User: The target is a DUF4178 domain-containing protein from Bacillaceae, possibly just one domain of it, and the binder is a 76-residue minibinder.

Target sequence: MSLFSRIFKKKEKEIEEVKERNFFNIRIDDIVTYDLEDYQVSGKLIYKDGGYEWLAYQLVGATETIWLSVEMDDELELAIYKSSKEKLTQPIPNKVTINKTEYILEEKGTATVQGEGRGKNVHGQEVKYFDFVNQSEDQFLSVEVWGSEVEVSEGHEIEGYEIKVIAAS

Starting binder: NNSSSSSSSEIEKLEKRAKKLKREKKKYLRQMRKVEKMMDAEGNSPVLEAELAILEKEYFKVRKKYMAVKEELAQQ

The predicted pose of the binder on its target:
Amino acid sequence: MSLFSRIFKKKEKEIEEVKERNFFNIRIDDIVTYDLEDYQVSGKLIYKDGGYEWLAYQLVGATETIWLSVEMDDELELAIYKSSKEKLTQPIPNKVTINKTEYILEEKGTATVQGEGRGKNVHGQEVKYFDFVNQSEDQFLSVEVWGSEVEVSEGHEIEGYEIKVIAAS
Amino acid sequence: NNSSSSSSSEIEKLEKRAKKLKREKKKYLRQMRKVEKMMDAEGNSPVLEAELAILEKEYFKVRKKYMAVKEELAQQ
Repeated sequence: MSLFSRIFKKKEKEIEEVKERNFFNIRIDDIVTYDLEDYQVSGKLIYKDGGYEWLAYQLVGATETIWLSVEMDDELELAIYKSSKEKLTQPIPNKVTINKTEYILEEKGTATVQGEGRGKNVHGQEVKYFDFVNQSEDQFLSVEVWGSEVEVSEGHEIEGYEIKVIAAS
Repeated sequence: NNSSSSSSSEIEKLEKRAKKLKREKKKYLRQMRKVEKMMDAEGNSPVLEAELAILEKEYFKVRKKYMAVKEELAQQ
């Protein structure tokens, strides 16, 4: 068992039964404030690919829906994604250009998904994921293949201080 | 005056170094993840174990440099 597998296993214990929200225990109906806008959490997805796990929260605001991606590898990694109007078909290429931004494939794989709230639509399914970055590695492209459906989102890394979680309860 | 901007320039230089080190660190993590997936799919082998060990060593070397830069920035 590798060092990374041991690190990930230790983190599992810290999520349960907290009095205060953190990025791993956000619940449906909680409020997330980002970029001066309030969003209600409408869905939660838990992706698993072997020993690797990450979360995505569907955030519904007054004018748009965005996603908060949460991953803990050696440190907390947060990202905000928004759906792209770009249409891709299979097979997913190793390079994608959207609005003059060139994205290069960095990682791909297959994950099983557990879903809550609106995420129940994909609970128990497998997804093929393709994670791309631009040249400066500050813009992300996420491509997910759900059976025959291809979903494309663009995102960027954020810091923890850029969001605030307010528990619904 | 050439010296009047050195502390601001120093902070900017440290921030760029931290960002570069963070990217390098993440690349080693991704490579290690890829090797671990191969080990899970194909079984362990001396070649894969040696590759993982090399990547772990490089990862910790970069992480040490990254944490040192982050600590210096926190003192600014």

What is the site like?

Reply: It is an acidic surface of strands and loops, including target E71, D74, E77, E106, E107, E137 and E157, with Y52 alongside. The binder meets it mainly with lysines and arginines on its first helix. All structures and binding effects here are inferred by computation, not observed. Each mutant is compared with the template, the best design so far.

User: What does K22L+K26F+E36N+F60Y do?

Reply: It is predicted to weaken binding greatly, and has no reliable pose. In the template, binder K22 forms a salt bridge with target E157, and K26 with E77 and E157. Hydrophobic side chains cannot pair with these carboxylates, a likely cost.

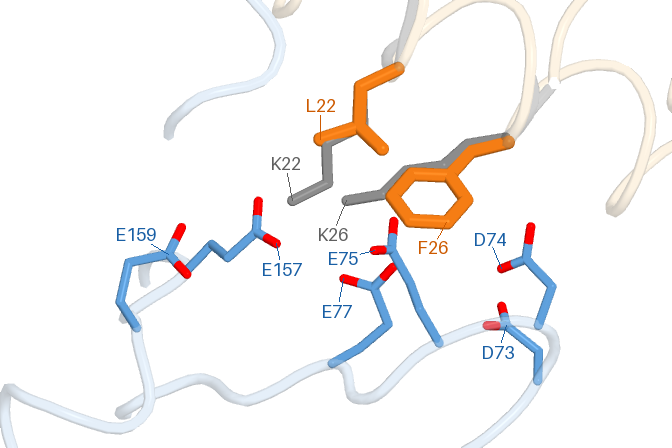
K26F and K22L are laid onto the earlier pose near target E77 and E157, with old side chains gray, new ones orange and target residues blue. Only one of the repeated predictions is pictured each time, with dashes for its possible hydrogen bonds; the discussion ignores those that don't recur across predictions.

User: And R23H+K27R+L29H+R30Y?

Reply: This mutant is predicted to be highly beneficial and becomes the template. The pose shifts. Binder H23 keeps the contact with target E137, adding F140 and a hydrogen bond to E106. R27 bridges E106 as well as E137. H29 leaves target F4 and D74 to rest on Y52 and hydrogen-bond to D73. Y30 gives up arginine's salt bridge with E106 but lies against E107 and hydrogen-bonds to the K108 backbone. R27 may thus take over the charge pairing while tyrosine adds a close fit, though no substitution is tested alone.

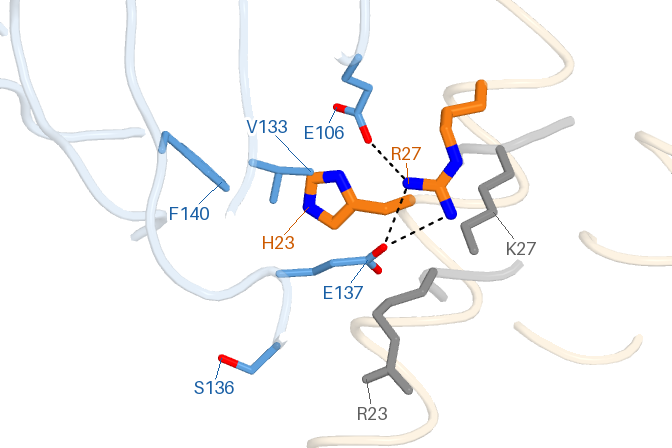
R23H and K27R are shown with target E106, E137 and F140.

User: What about H29F+Y30T+M32F+M67N?

Reply: Binding is predicted to weaken sharply. Binder F29 lies against target F4, F8, D73 and D74 but cannot make histidine's hydrogen bond. T30 only grazes target E106 and E107, apparently too short to replace tyrosine. Binder F32 touches target F4 as methionine does, and N67 has no lasting contact.

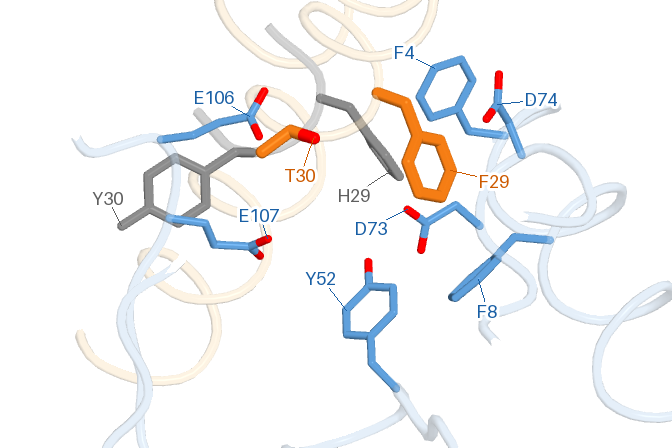
H29F and Y30T are shown with target F4, F8, D73, E106 and E107.

User: How does Y30W+R33N+E36K+Y66F fare?

Reply: It is predicted to be clearly deleterious. Binder W30 preserves the contact with target E107 and the K108 backbone bond, so the cost may lie elsewhere. N33 loses arginine's salt bridge to target E107 and scarcely reaches Y52. Binder F66 still touches target E75 but lacks the hydroxyl that bonds to it.

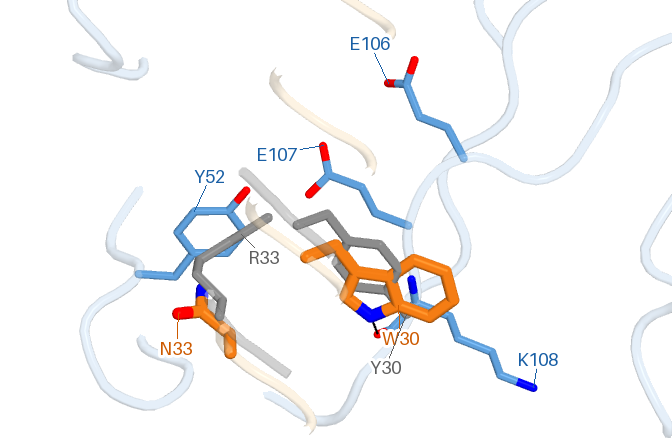
Y30W and R33N are shown with target Y52, E107 and K108.

User: What happens with K19Y+H23S+R27K+E36T?

Reply: The mutant is predicted to weaken binding substantially. In a shifted pose, binder Y19 trades contact with target D138 for a bond to the S136 backbone. S23 hydrogen-bonds to target E137 but loses E106 and F140, and K27 retains only E137. Together these changes probably loosen the hold around E106.

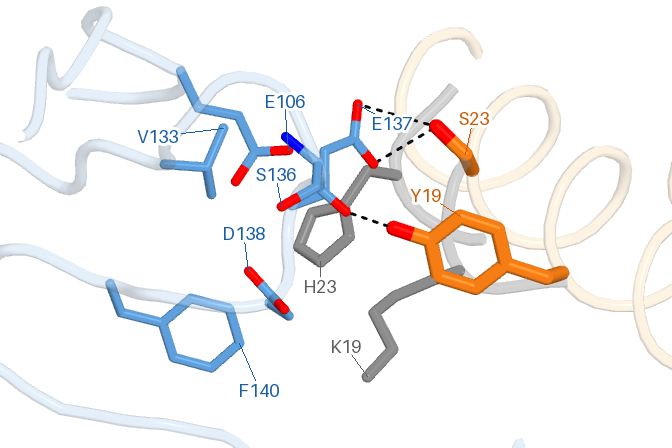
K19Y and H23S are shown with target E106, S136, E137, D138 and F140.

User: And K20Y+Y30H+F60Y+Y66T?

Reply: This is predicted to be strongly deleterious, with the binder's placement uncertain. In the template, binder K20 bonds to the target's Q135 backbone, Y30 to its K108 backbone and Y66 to E75. The smaller histidine and threonine may fall short of the tyrosines' partners.

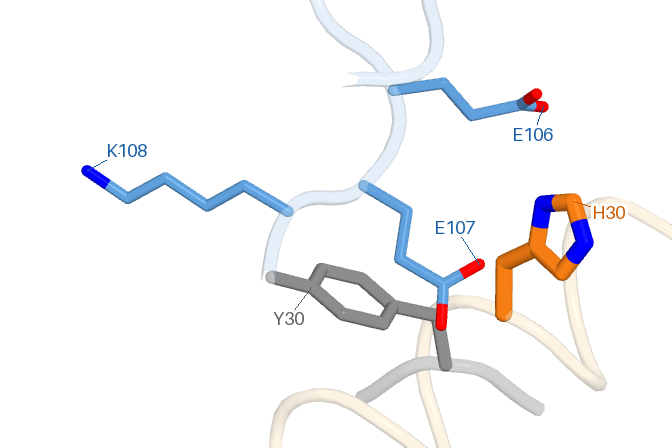
Y30H is shown with target E106, E107 and K108.

User: What does R27K+H29Q+M32F+R63K do?

Reply: It is predicted to weaken binding by a wide margin. Binder K27 again pairs with target E137 but not E106, suggesting that arginine's broader charged group spans them better. Q29 touches target F8 and D73 without the hydrogen bond, while K63 keeps the salt bridge to D74. Binder H23, though unchanged, stops packing against target E106 and F140.

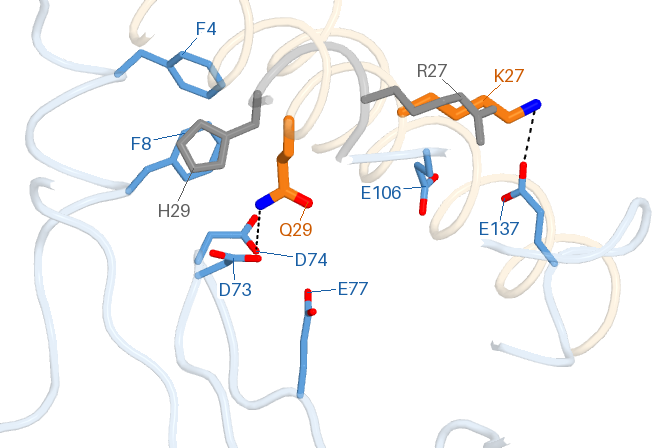
H29Q and R27K are shown with target F8, D73, E106 and E137.

User: How about K22E+K37R+M39L+F60I?

Reply: The combination is predicted to be very deleterious, and no dependable pose emerges. The template's K22 sits against target E77 and pairs with E75 and E157, so a glutamate there would probably be repelled. K37R keeps the charge that pairs with target D49.

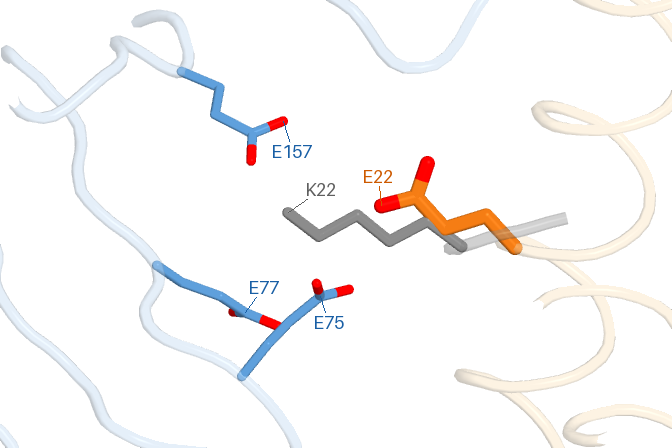
K22E is shown with target E75, E77 and E157.

User: And K19I+H23R+K34Q+E56K?

Reply: This mutant is predicted to strengthen binding clearly and becomes the template. Binder I19 rests on target E137 as well as D138. R23, the starting residue restored, turns histidine's hydrogen bond with target E106 into a salt bridge while still lying against E137 and F140. Binder K20 also settles onto target S136 and E137. Q34 and K56 make no persistent contact, so the closer fit around this loop may explain the gain, perhaps helped by the binder's greater positive charge.

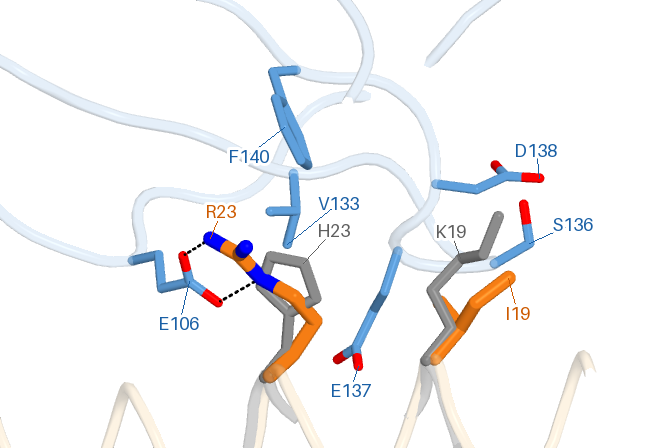
H23R and K19I are shown with target E106, E137, D138 and F140.

User: What about K20F+R23Q+K26R+R33K?

Reply: Binding is predicted to weaken greatly, and the pose is unresolved. Glutamine cannot form binder R23's salt bridge with target E106, and phenylalanine's side chain cannot hydrogen-bond to the Q135 backbone. K26R and R33K preserve charge but may fit their acidic partners differently.

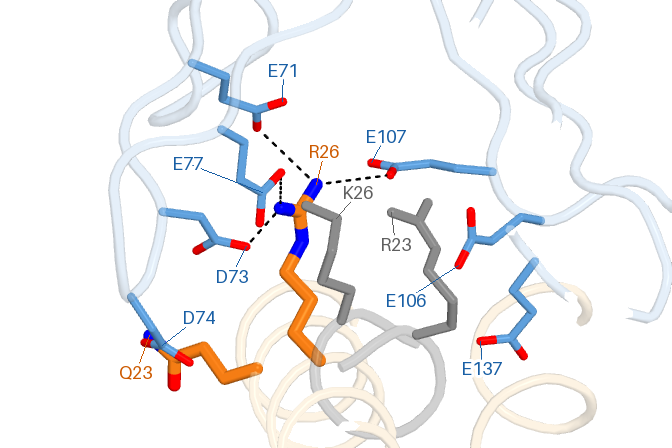
K26R and R23Q are shown with target E71, D73, E77, E106 and E137.

User: How does K20G+K26Q+R33M+K37R fare?

Reply: It is predicted to be severely deleterious. The binder adopts a different pose, with G20, M33 and R37 making no sustained contact and Q26 just brushing target L36. Losing K26's salt bridges to target E71, D73 and E77, and R33's to E107, plausibly removes what holds the helix in place.

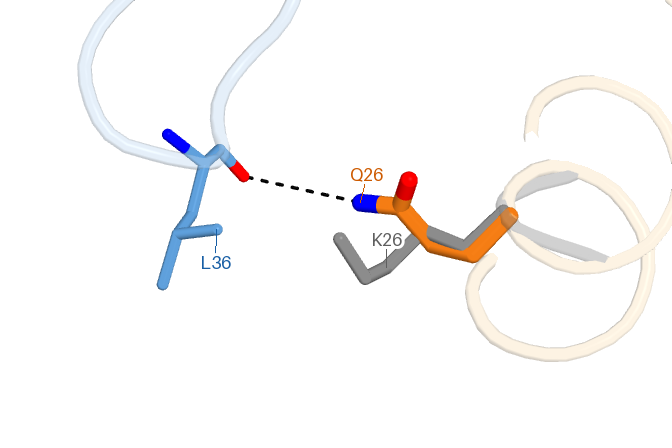
K26Q is shown near target L36, with the old binder laid onto the new pose.

User: And K22R+R23M+Y30L+R33I?

Reply: This set is predicted to weaken binding markedly, without a trustworthy pose. Hydrophobic side chains replace binder R23, Y30 and R33, likely forfeiting their polar links to target E106, the K108 backbone and E107, respectively.

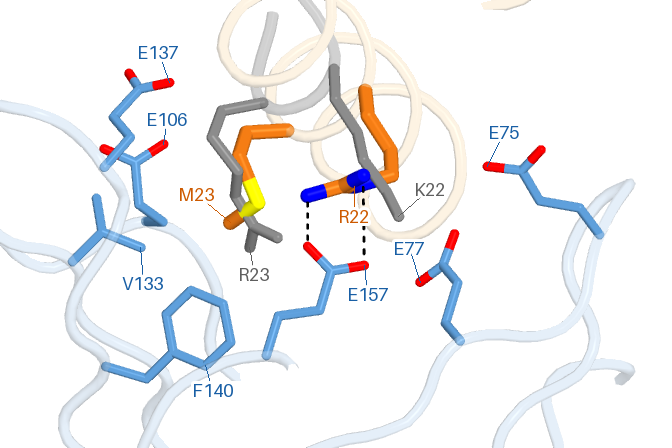
R23M and K22R are shown with target E75, E77, E106, E137 and E157.

User: What does I19H+R23I+K26R+R27H do?

Reply: It is predicted to be highly deleterious. Binder H19 hardly reaches target S136, I23 keeps only E137, and H27 loses steady contact, so neither salt bridge from positions 23 and 27 survives. R26 pairs with target E137 and E157 instead of E71, D73 and E77, suggesting that charge alone does not reproduce lysine's fit.

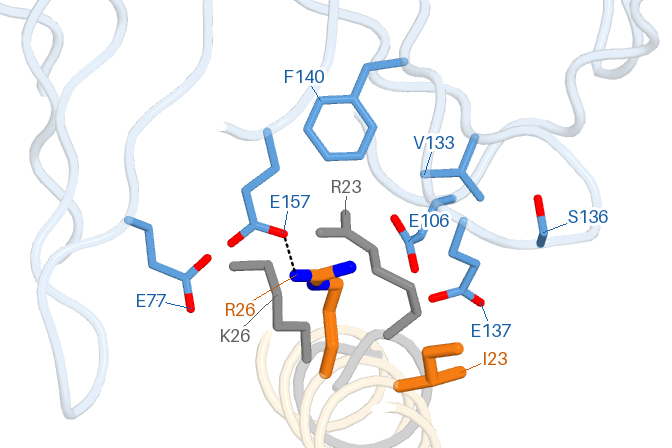
K26R and R23I are shown with target E77, E106, E137 and E157.

User: What about I19L+K20E+R23K+K25W?

Reply: The mutant is predicted to weaken binding considerably and cannot be placed with confidence. K20E puts a negative charge where the template touches target E137, and K25W removes the partner of target D74. Both seem poorly suited to an acidic surface.

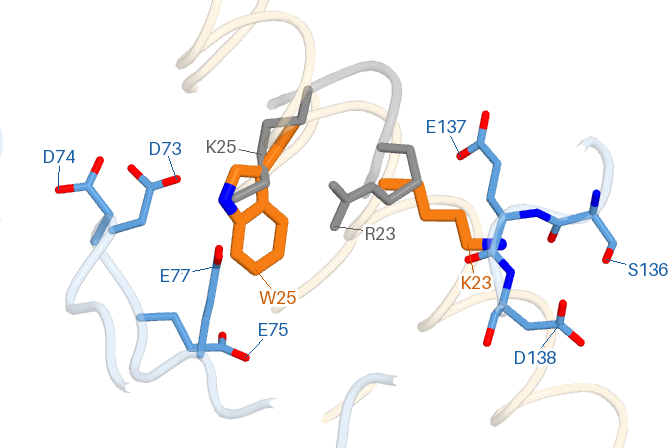
R23K and K25W are shown with target D74, E75, E137 and D138.

User: And I19L+R23K+M67K+K70I?

Reply: This too is predicted to be strongly deleterious, with an uncertain pose. K70I removes the binder's salt bridge from that position to target E75. The I19L+R23K pair recurs and may disturb the fit against target E137 and F140, but the contacts cannot settle that.

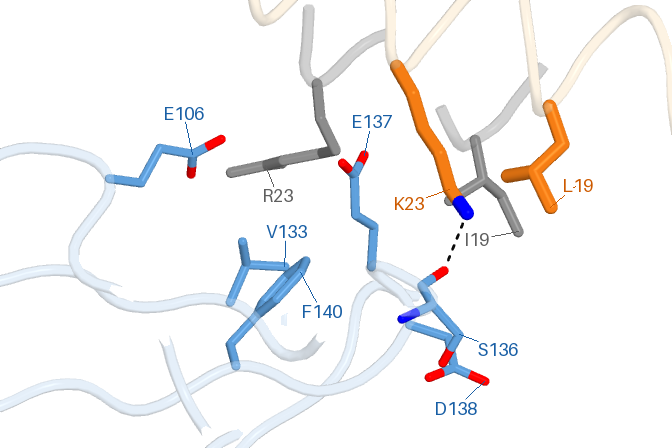
R23K and I19L are shown with target E106, E137, D138 and F140.

User: How does K22R+H29F+Y30A+Y59H fare?

Reply: It is predicted to weaken binding greatly. Binder R22 keeps target E75 and E157 but loses E77. F29 touches target D73 without a hydrogen bond, and A30 touches E106 instead of E107 and K108. H59 gains a bond to target D74, but the pose shifts and binder I19 leaves the E137 loop, losses that probably outweigh it.

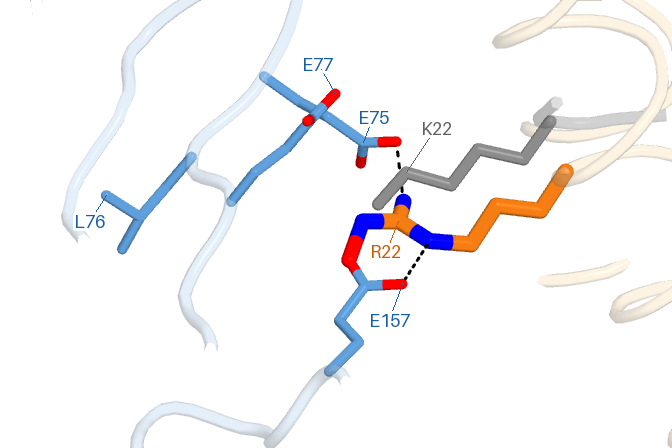
K22R is shown with target E75, E77 and E157.

User: Which design is best overall?

Reply: The template carrying K19I+K27R+L29H+R30Y+K34Q+E56K relative to the start. It is predicted to bind far more strongly, with a confidently modelled interface.

Final binder: NNSSSSSSSEIEKLEKRAIKLKREKKRYHYQMRQVEKMMDAEGNSPVLEAELAILKKEYFKVRKKYMAVKEELAQQ

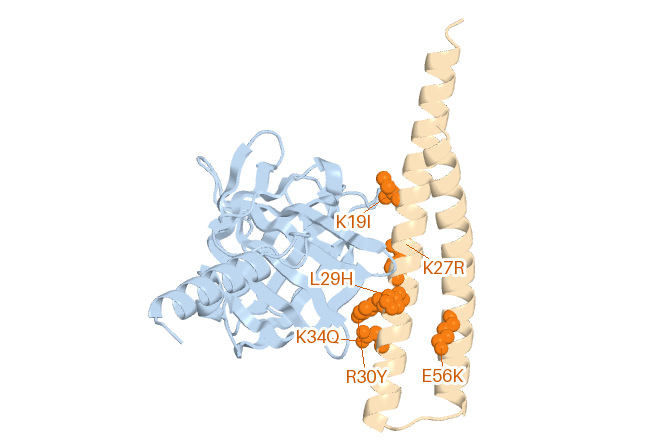
The whole final complex is shown with the target pale blue, the binder pale orange and side chains differing from the start as orange spheres.

User: What does this target want from a binder?

Reply: The predictions favor a positively charged helix face with specific side chains, although grouped substitutions leave individual contributions uncertain. Binder lysines at 22, 25 and 26 meet the acidic patch of target E71, D73, D74, E75, E77 and E157. Arginines at 23 and 27 engage target E106 and E137, while R33 serves E107 and Y52, and K37 serves D49.

Binder position 30 favors a large aromatic that can bond to the target's K108 backbone, and 29 favors histidine beside target D73. Binder I19 and K20 fit the target's Q135 to D138 loop, and R63, Y66 and K70 on the second helix hold target D74 and E75.

The predictions argue against acidic or hydrophobic replacements for the interface lysines and arginines, and against small side chains at binder positions 23 and 30. Even lysine and arginine should not be assumed interchangeable, since swaps at 22, 26 and 27 change which target carboxylates are reached in the models.